# Fitting a nanobody to a mixed polar and hydrophobic surface

How can a binder cover hydrophobic side chains while accommodating the charges and backbone groups beside them? That is the problem posed by this site on the gamma-butyrobetaine hydroxylase-like N-terminal domain-containing protein from a Deltaproteobacteria bacterium. All structures and binding effects here are computed, and none has been measured.

Target sequence: MLKLKKKTKPEKILMGDELYILWQDGKESHIKYFDLRDSCPCATCIDEFSGLKKLDPKTIPKDVRPLRSEYVGNYALRVYWSDSHDTGIFHYKMLRTFNNSQ

Starting nanobody: QVQLQESGGGLEQAGDSLRLSCAASGLTLSSNGIGWFRQAPGKEREFVAYILASGSDTYYTNSVKGRFTISRDNAKNTVYLQMNSLKPEDTAVYYCARNNNSVIFLSPEYYDYWGQGTQVTVSS

Backbone model:
Amino acid sequence: MLKLKKKTKPEKILMGDELYILWQDGKESHIKYFDLRDSCPCATCIDEFSGLKKLDPKTIPKDVRPLRSEYVGNYALRVYWSDSHDTGIFHYKMLRTFNNSQ
Amino acid sequence: QVQLQESGGGLEQAGDSLRLSCAASGLTLSSNGIGWFRQAPGKEREFVAYILASGSDTYYTNSVKGRFTISRDNAKNTVYLQMNSLKPEDTAVYYCARNNNSVIFLSPEYYDYWGQGTQVTVSS
């Protein structure tokens, strides 16, 4: 019970060359910015009813990076992207299970 | 209007301690995280330490962890970097900078106000 809550609570979040998260259960996440941008869950990027992806990855600059970021309550990050996309709110539960593309 | 001023740099010997200060005017530091960066000759400006606006959470680059301590005194609108067990590789100009984000960024480009820098030189 307590371990399950800790695995989706960040201990530290650092924006370096990638998004880095140390989780309270000691696990680490390293998330590439392109892949995070590609996974944006907002209504412009994902159809909220069907869950089908609207965003075409070919429209995302290869060098996309955050310009700003802020906490949303205690459960998510908002990221303001260099391609002017700013509606992305990334829940920690999503980030914990995130898989980078190759 | 917003200004950061570092002070406390100097010439030290290896193993000595030194405390740097970063005083702000034109803004209240309690609203922003503050980072220390350093630039050695011929190198890029690199991240050293960070303190959140709340003052309770800190982060250090690996090479200074356990030796340097960042702290803040909101009443004095000042952030400090206590540098213990100095090494010659700590020789650099030290800068304090205000993060314009609530999330920690490690790259200098995300910091909107910078001090003029203070030189720290550590001889062997």

Numbering is sequential along each chain rather than by an antibody scheme. The target site comprises K12 to D17, R65 to Y71, and L77, mostly in strands. Each step mutates the parent, meaning the best nanobody so far.

## Step 1: T58→E/V103→S

Binder T58 in CDR2 makes a backbone hydrogen bond to target K12, and V103 in CDR3 rests against target M15, S69, E70 and Y71. What do glutamate and serine do here?

Predicted affinity decreases sharply, and the nanobody cannot be placed reliably. Serine probably sacrifices valine's hydrophobic contact, though either mutation could be responsible.

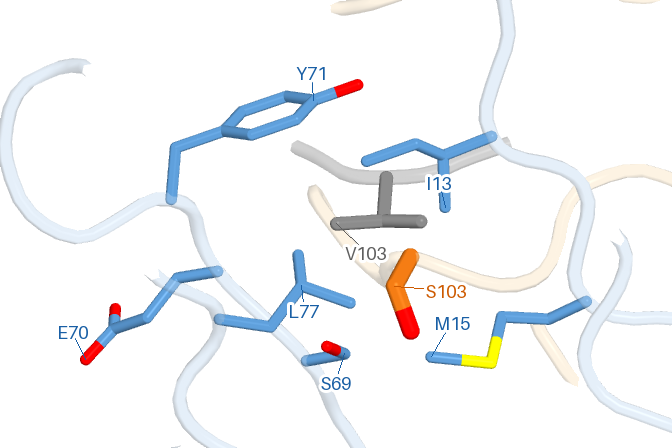
V103→S laid onto the parent's pose near target M15 and Y71, with the old side chain gray, the new one orange and target residues blue. Here and below, any dashes link polar atoms that lie close in one sampled model; the text goes by what most predictions agree on, which may be fewer bonds.

## Step 2: T58→N/I104→T/F105→L

T58 bonds to target K12, I104 touches target L14 and pairs backbones with M15, and F105 contacts target M15, P66, R68 and S69. How does replacing all three fare?

The combination is computed to be highly unfavorable, leaving the binding mode uncertain. A polar residue at 104 and a missing ring at 105 may erode the nonpolar contact.

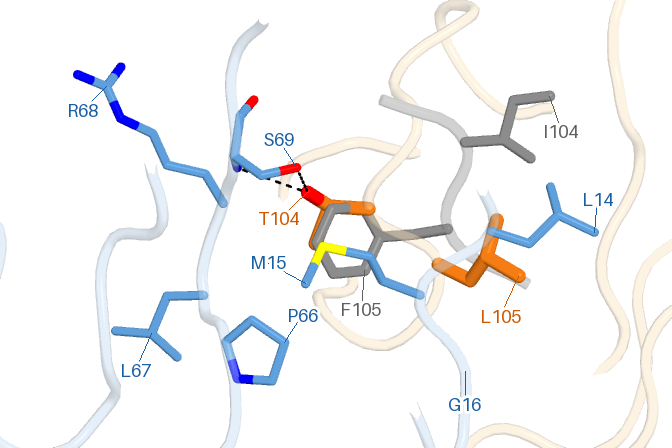
F105→L and I104→T near target L14, M15, P66 and R68.

## Step 3: S56→G/N100→K/S102→P

S56 and N100 have no lasting target contact, while S102 grazes target S69, E70 and Y71. What follows from changing these peripheral residues?

Predicted binding is greatly reduced, with no dependable pose. Proline restricts the backbone and might distort CDR3, but its effect is not isolated.

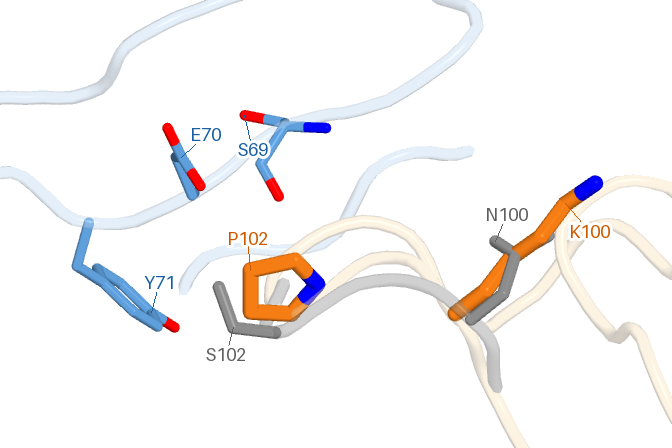
S102→P and N100→K laid onto the parent's pose, with target S69, E70 and Y71.

## Step 4: S107→K

S107 in CDR3 has no regular partner on the target. What does a long, positive side chain do there?

Predicted affinity increases, and this variant becomes the parent. K107 forms a salt bridge with target D17, and binder L106 gains contact with target M15. Lysine likely reaches a negative charge that serine cannot.

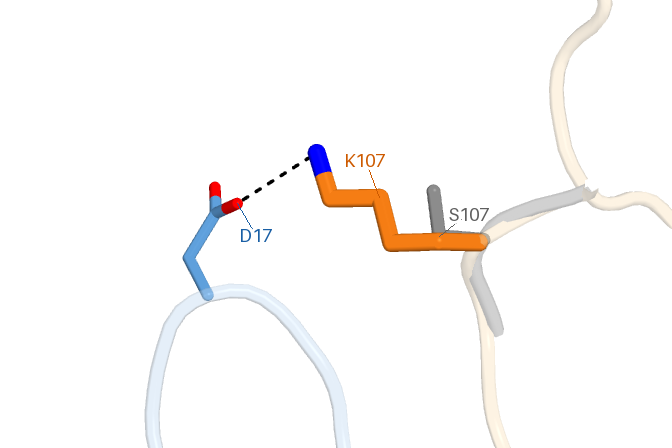
S107→K beside target D17.

## Step 5: Y59→F/I104→T/Y110→H

Y59 lies against target K12 and L14, and I104 engages target L14 and M15. Y110 touches target L67 and hydrogen-bonds to the backbone of P66. What happens with smaller residues at all three?

The modelled interface deteriorates severely, and no clear pose emerges. I104→T appears in a second losing combination, which casts suspicion on it without proving it harmful.

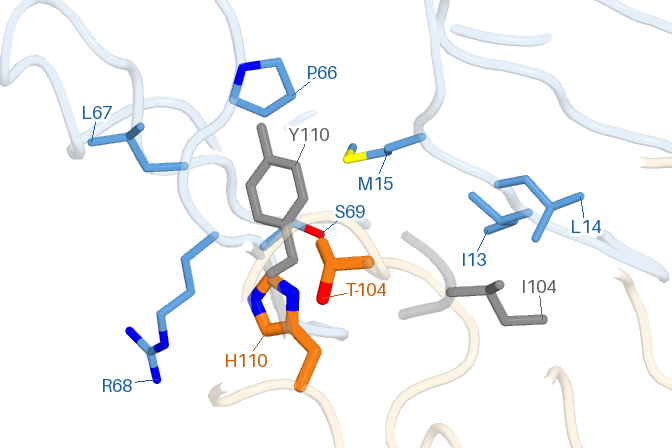
I104→T and Y110→H with target L14, M15, P66 and L67.

## Step 6: S102→G/K107→R

In this parent, S102 contacts target Y71 and K107 pairs with target D17. How do glycine and arginine compare?

They are expected to reduce affinity greatly, and the placement becomes unreliable. Arginine keeps the charge, so the cause may be its different shape or the flexibility that glycine adds.

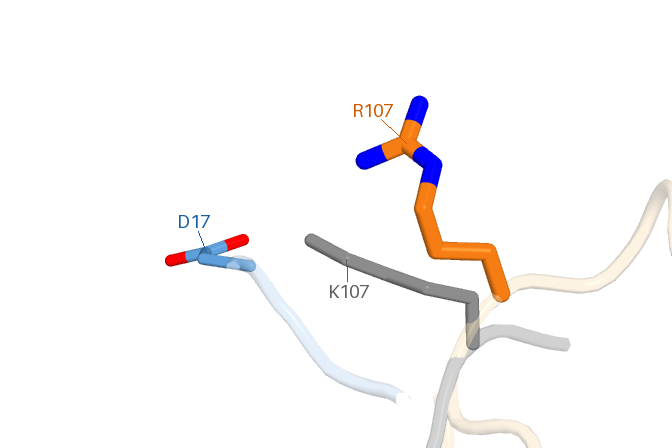
K107→R beside target D17.

## Step 7: I104→V/F105→L

I104 meets target L14 and M15, while F105 spans target M15, P66, R68 and S69. What if both shrink but stay hydrophobic?

Predicted affinity decreases steeply, without a trustworthy pose. Hydrophobicity alone seems insufficient, and size or shape probably matters at one or both positions.

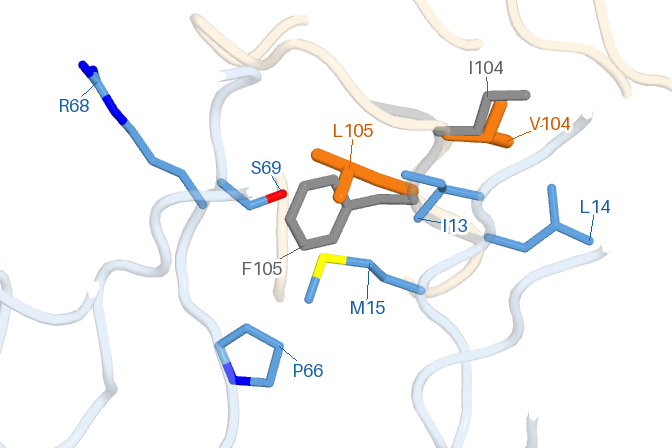
I104→V and F105→L near target L14, M15 and R68.

## Step 8: P108→A/E109→R

P108 makes no consistent target contact, and E109 only brushes target R65. What comes of removing the proline and reversing the charge?

Predicted binding is reduced. A108 still has no partner, while R109 sits near target R65, suggesting repulsion between the positive charges.

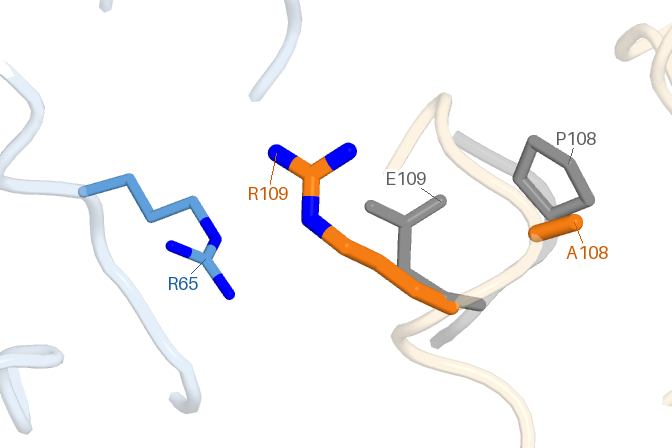
E109→R and P108→A with target R65.

## Step 9: N99→L/E109→Y/Y110→M

N99 lacks a steady partner, E109 skims target R65, and Y110 engages target P66 and L67. How does this CDR3 combination fare?

The modelled interface improves, and all three mutations carry forward. Y109 lies against target R65 and takes over the hydrogen bond to the P66 backbone, while M110 keeps the contact with target L67. L99 has no steady contact, and binder T58 loses its bond to target K12. Tyrosine's ring and hydroxyl plausibly suit this target loop, although no mutation is tested alone.

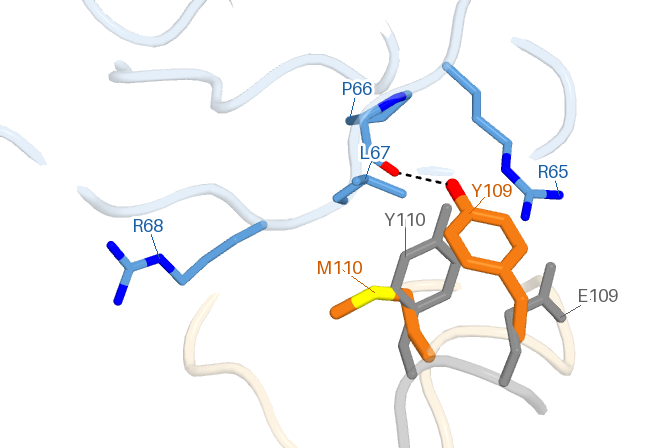
Y110→M and E109→Y with target R65, P66 and L67.

## Step 10: Y59→R/Y109→R

Y59 touches target L14, and Y109 engages target R65 and P66. What happens when arginines replace both tyrosines?

The pair is computed to be strongly unfavorable, and the pose is unresolved. Losing the rings and adding positive charge near target K12 and R65 could both contribute.

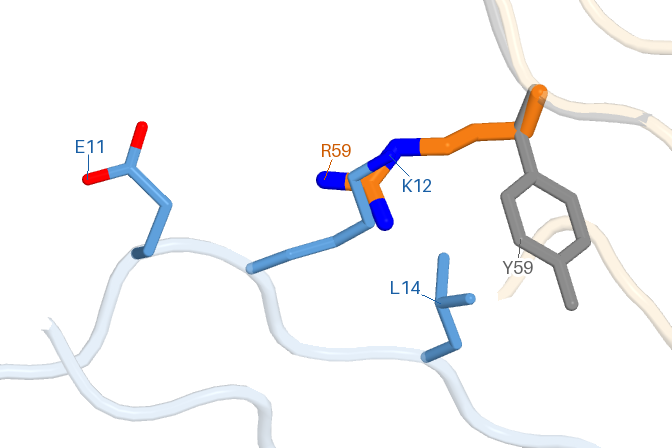
Y59→R laid onto the parent's pose near target E11, K12 and L14.

## Step 11: S102→Y/F105→M/K107→H

S102 lightly touches target S69 to Y71, F105 contacts target M15, P66, R68 and S69, and K107 meets target G16 and D17. What do these replacements bring?

Predicted binding is much reduced, with no reliable geometry. Methionine lacks the flat ring, and mostly neutral histidine is unlikely to sustain the salt bridge.

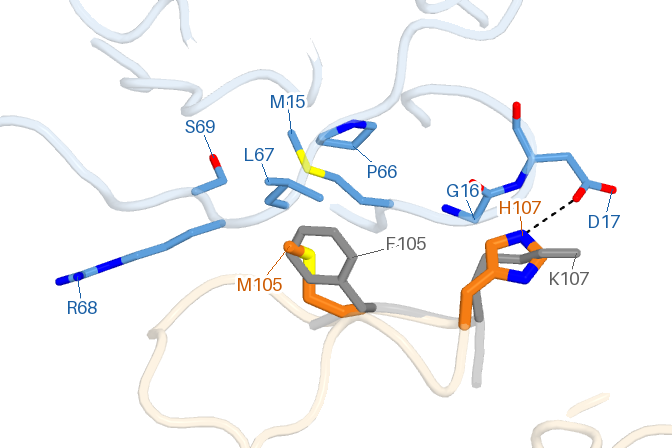
F105→M and K107→H with target M15, D17 and R68.

## Step 12: S102→R/F105→Q/Y109→F

S102 borders target S69 to Y71, F105 sits against target M15 and its neighbors, and Y109 contacts target R65 and P66. How does redistributing polar groups work out?

A large decrease in predicted affinity follows, and the pose is uncertain. Glutamine may disrupt nonpolar packing, and phenylalanine has no hydroxyl to offer the target backbone.

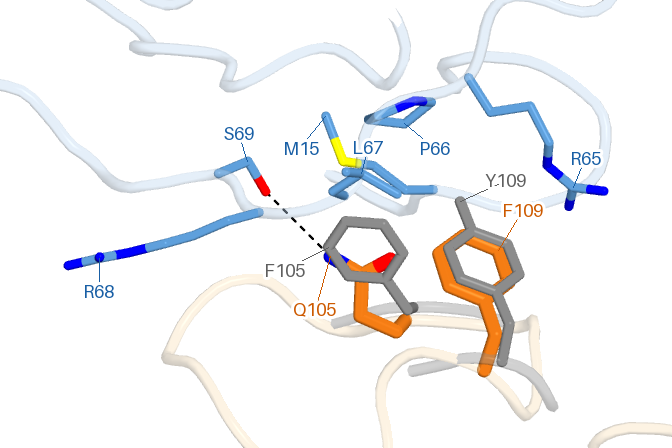
F105→Q and Y109→F with target M15, R65 and P66.

## Step 13: V103→A/K107→Y

V103 contacts target M15 and S69 to Y71, while K107 touches target G16 and pairs with D17. What do alanine and tyrosine do?

The modelled interface deteriorates badly, leaving no credible placement. Alanine likely fills less space, and tyrosine cannot form a salt bridge.

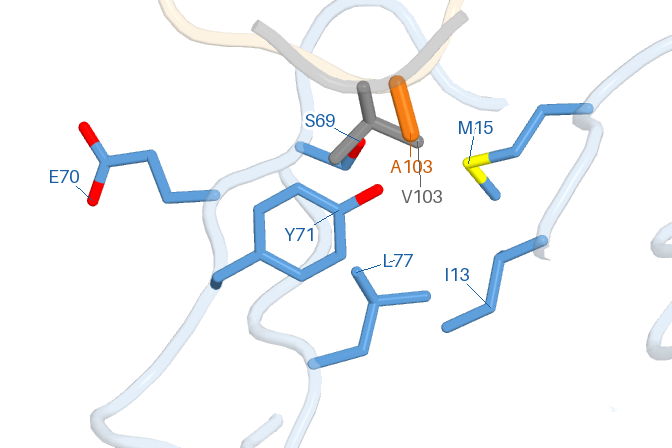
V103→A near target M15, Y71 and L77.

## Step 14: G33→F/S56→D

Neither G33 in CDR1 nor S56 in CDR2 steadily contacts the target. What is the effect of adding a ring and a negative charge?

The pair is expected to enhance affinity and joins the parent. Neither new residue makes a steady contact, so direct interactions do not explain the gain. Elsewhere, binder Y50 meets target L14, binder D57 forms a salt bridge with target K12, and binder T58 regains its bond to K12. Binder L106 loses its packing against target M15. An indirect shift of the loops is one possible cause.

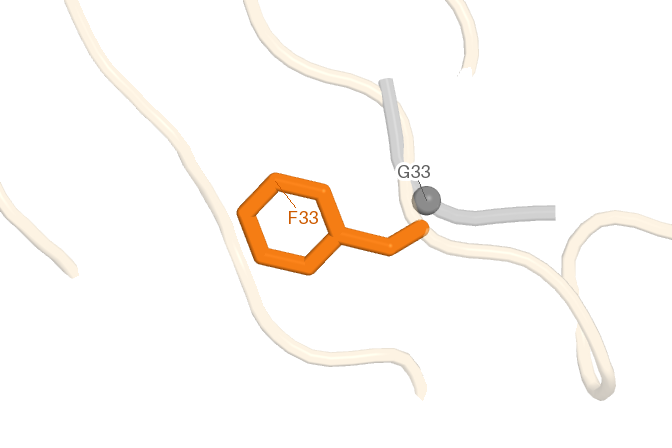
G33→F, with no target residue close enough to be drawn.

## Step 15: N101→G/S102→I/L106→K

N101 touches target R68 and hydrogen-bonds to the S69 backbone, and S102 grazes the same strand. L106 contacts target L14 and G16 and pairs backbones with M15. What does changing all three do?

Predicted binding is severely reduced, and no pose is convincing. Glycine removes a hydrogen-bonding side chain, and lysine may put charge against a nonpolar surface.

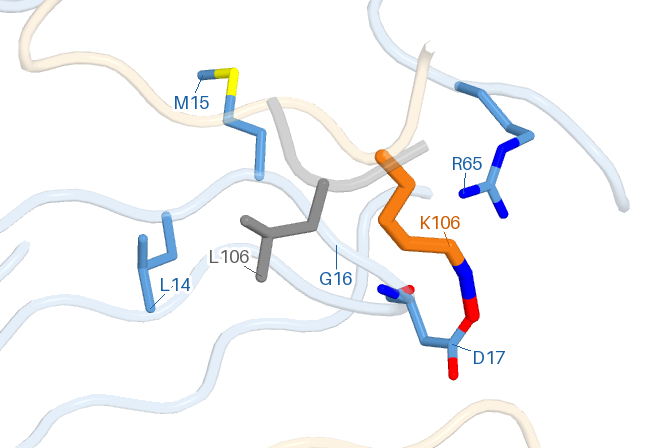
L106→K near target L14, M15 and G16.

## Step 16: D57→N/F105→I/Y109→H

D57 pairs with target K12, F105 covers target M15, P66, R68 and S69, and Y109 engages target R65 and P66. How do chemically related residues compare?

Together they are computed to be very unfavorable. N57 hardly reaches target K12, I105 retains only target M15 and R68, and H109 shifts to target L67, bonding to its backbone. The lost salt bridge and packing apparently outweigh new contacts of binder K107 with target D17 and binder M110 with target R68.

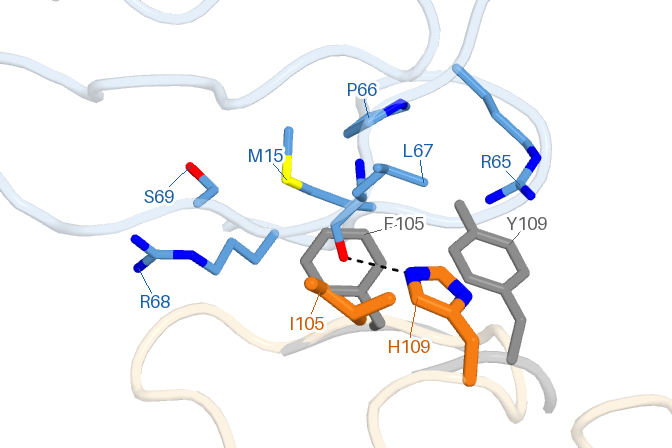
F105→I and Y109→H with target M15, R65, L67 and R68.

## Step 17: V103→I

V103 rests against target M15, S69, E70 and Y71. What difference does one extra carbon make?

Predicted affinity decreases, so valine stays. I103 touches the same residues, so the contacts do not explain the loss. The space may simply fit valine better.

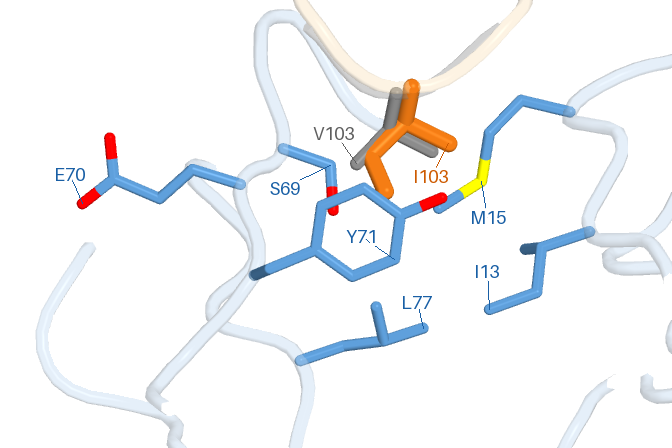
V103→I near target M15, S69, E70 and Y71.

## What this target wants from a binder

The best design carries G33→F/S56→D/N99→L/S107→K/E109→Y/Y110→M, from steps 4, 9 and 14. Its predicted binding is greatly improved over the start, and its interface is modelled with confidence.

Final nanobody: QVQLQESGGGLEQAGDSLRLSCAASGLTLSSNFIGWFRQAPGKEREFVAYILASGDDTYYTNSVKGRFTISRDNAKNTVYLQMNSLKPEDTAVYYCARLNNSVIFLKPYMYDYWGQGTQVTVSS

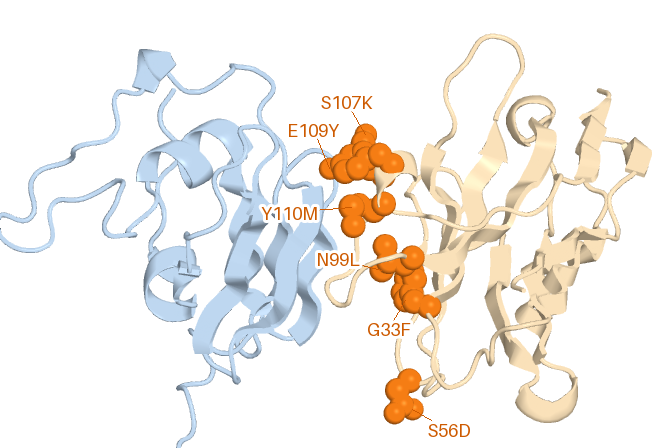
The final complex, with the target pale blue, the binder pale orange and mutated side chains as orange spheres.

The predictions favor a hydrophobic CDR3 core of V103, I104, F105 and L106 around target L14 and M15, with backbone hydrogen bonds to M15. Valine is preferred to isoleucine at 103. Every variant lacking the F105 ring fares far worse, although each carries other mutations too.

Around that core, the favored design pairs binder K107 with target D17 and binder D57 with target K12. Binder N101 and Y109 offer hydrogen bonds to the target backbone, Y50 and Y59 cover target L14, and M110 covers target L67.

The predictions argue against smaller or polar core residues and against positive charge near target R65. They also counsel caution at S102, which makes little contact yet is replaced only in strongly unfavorable combinations.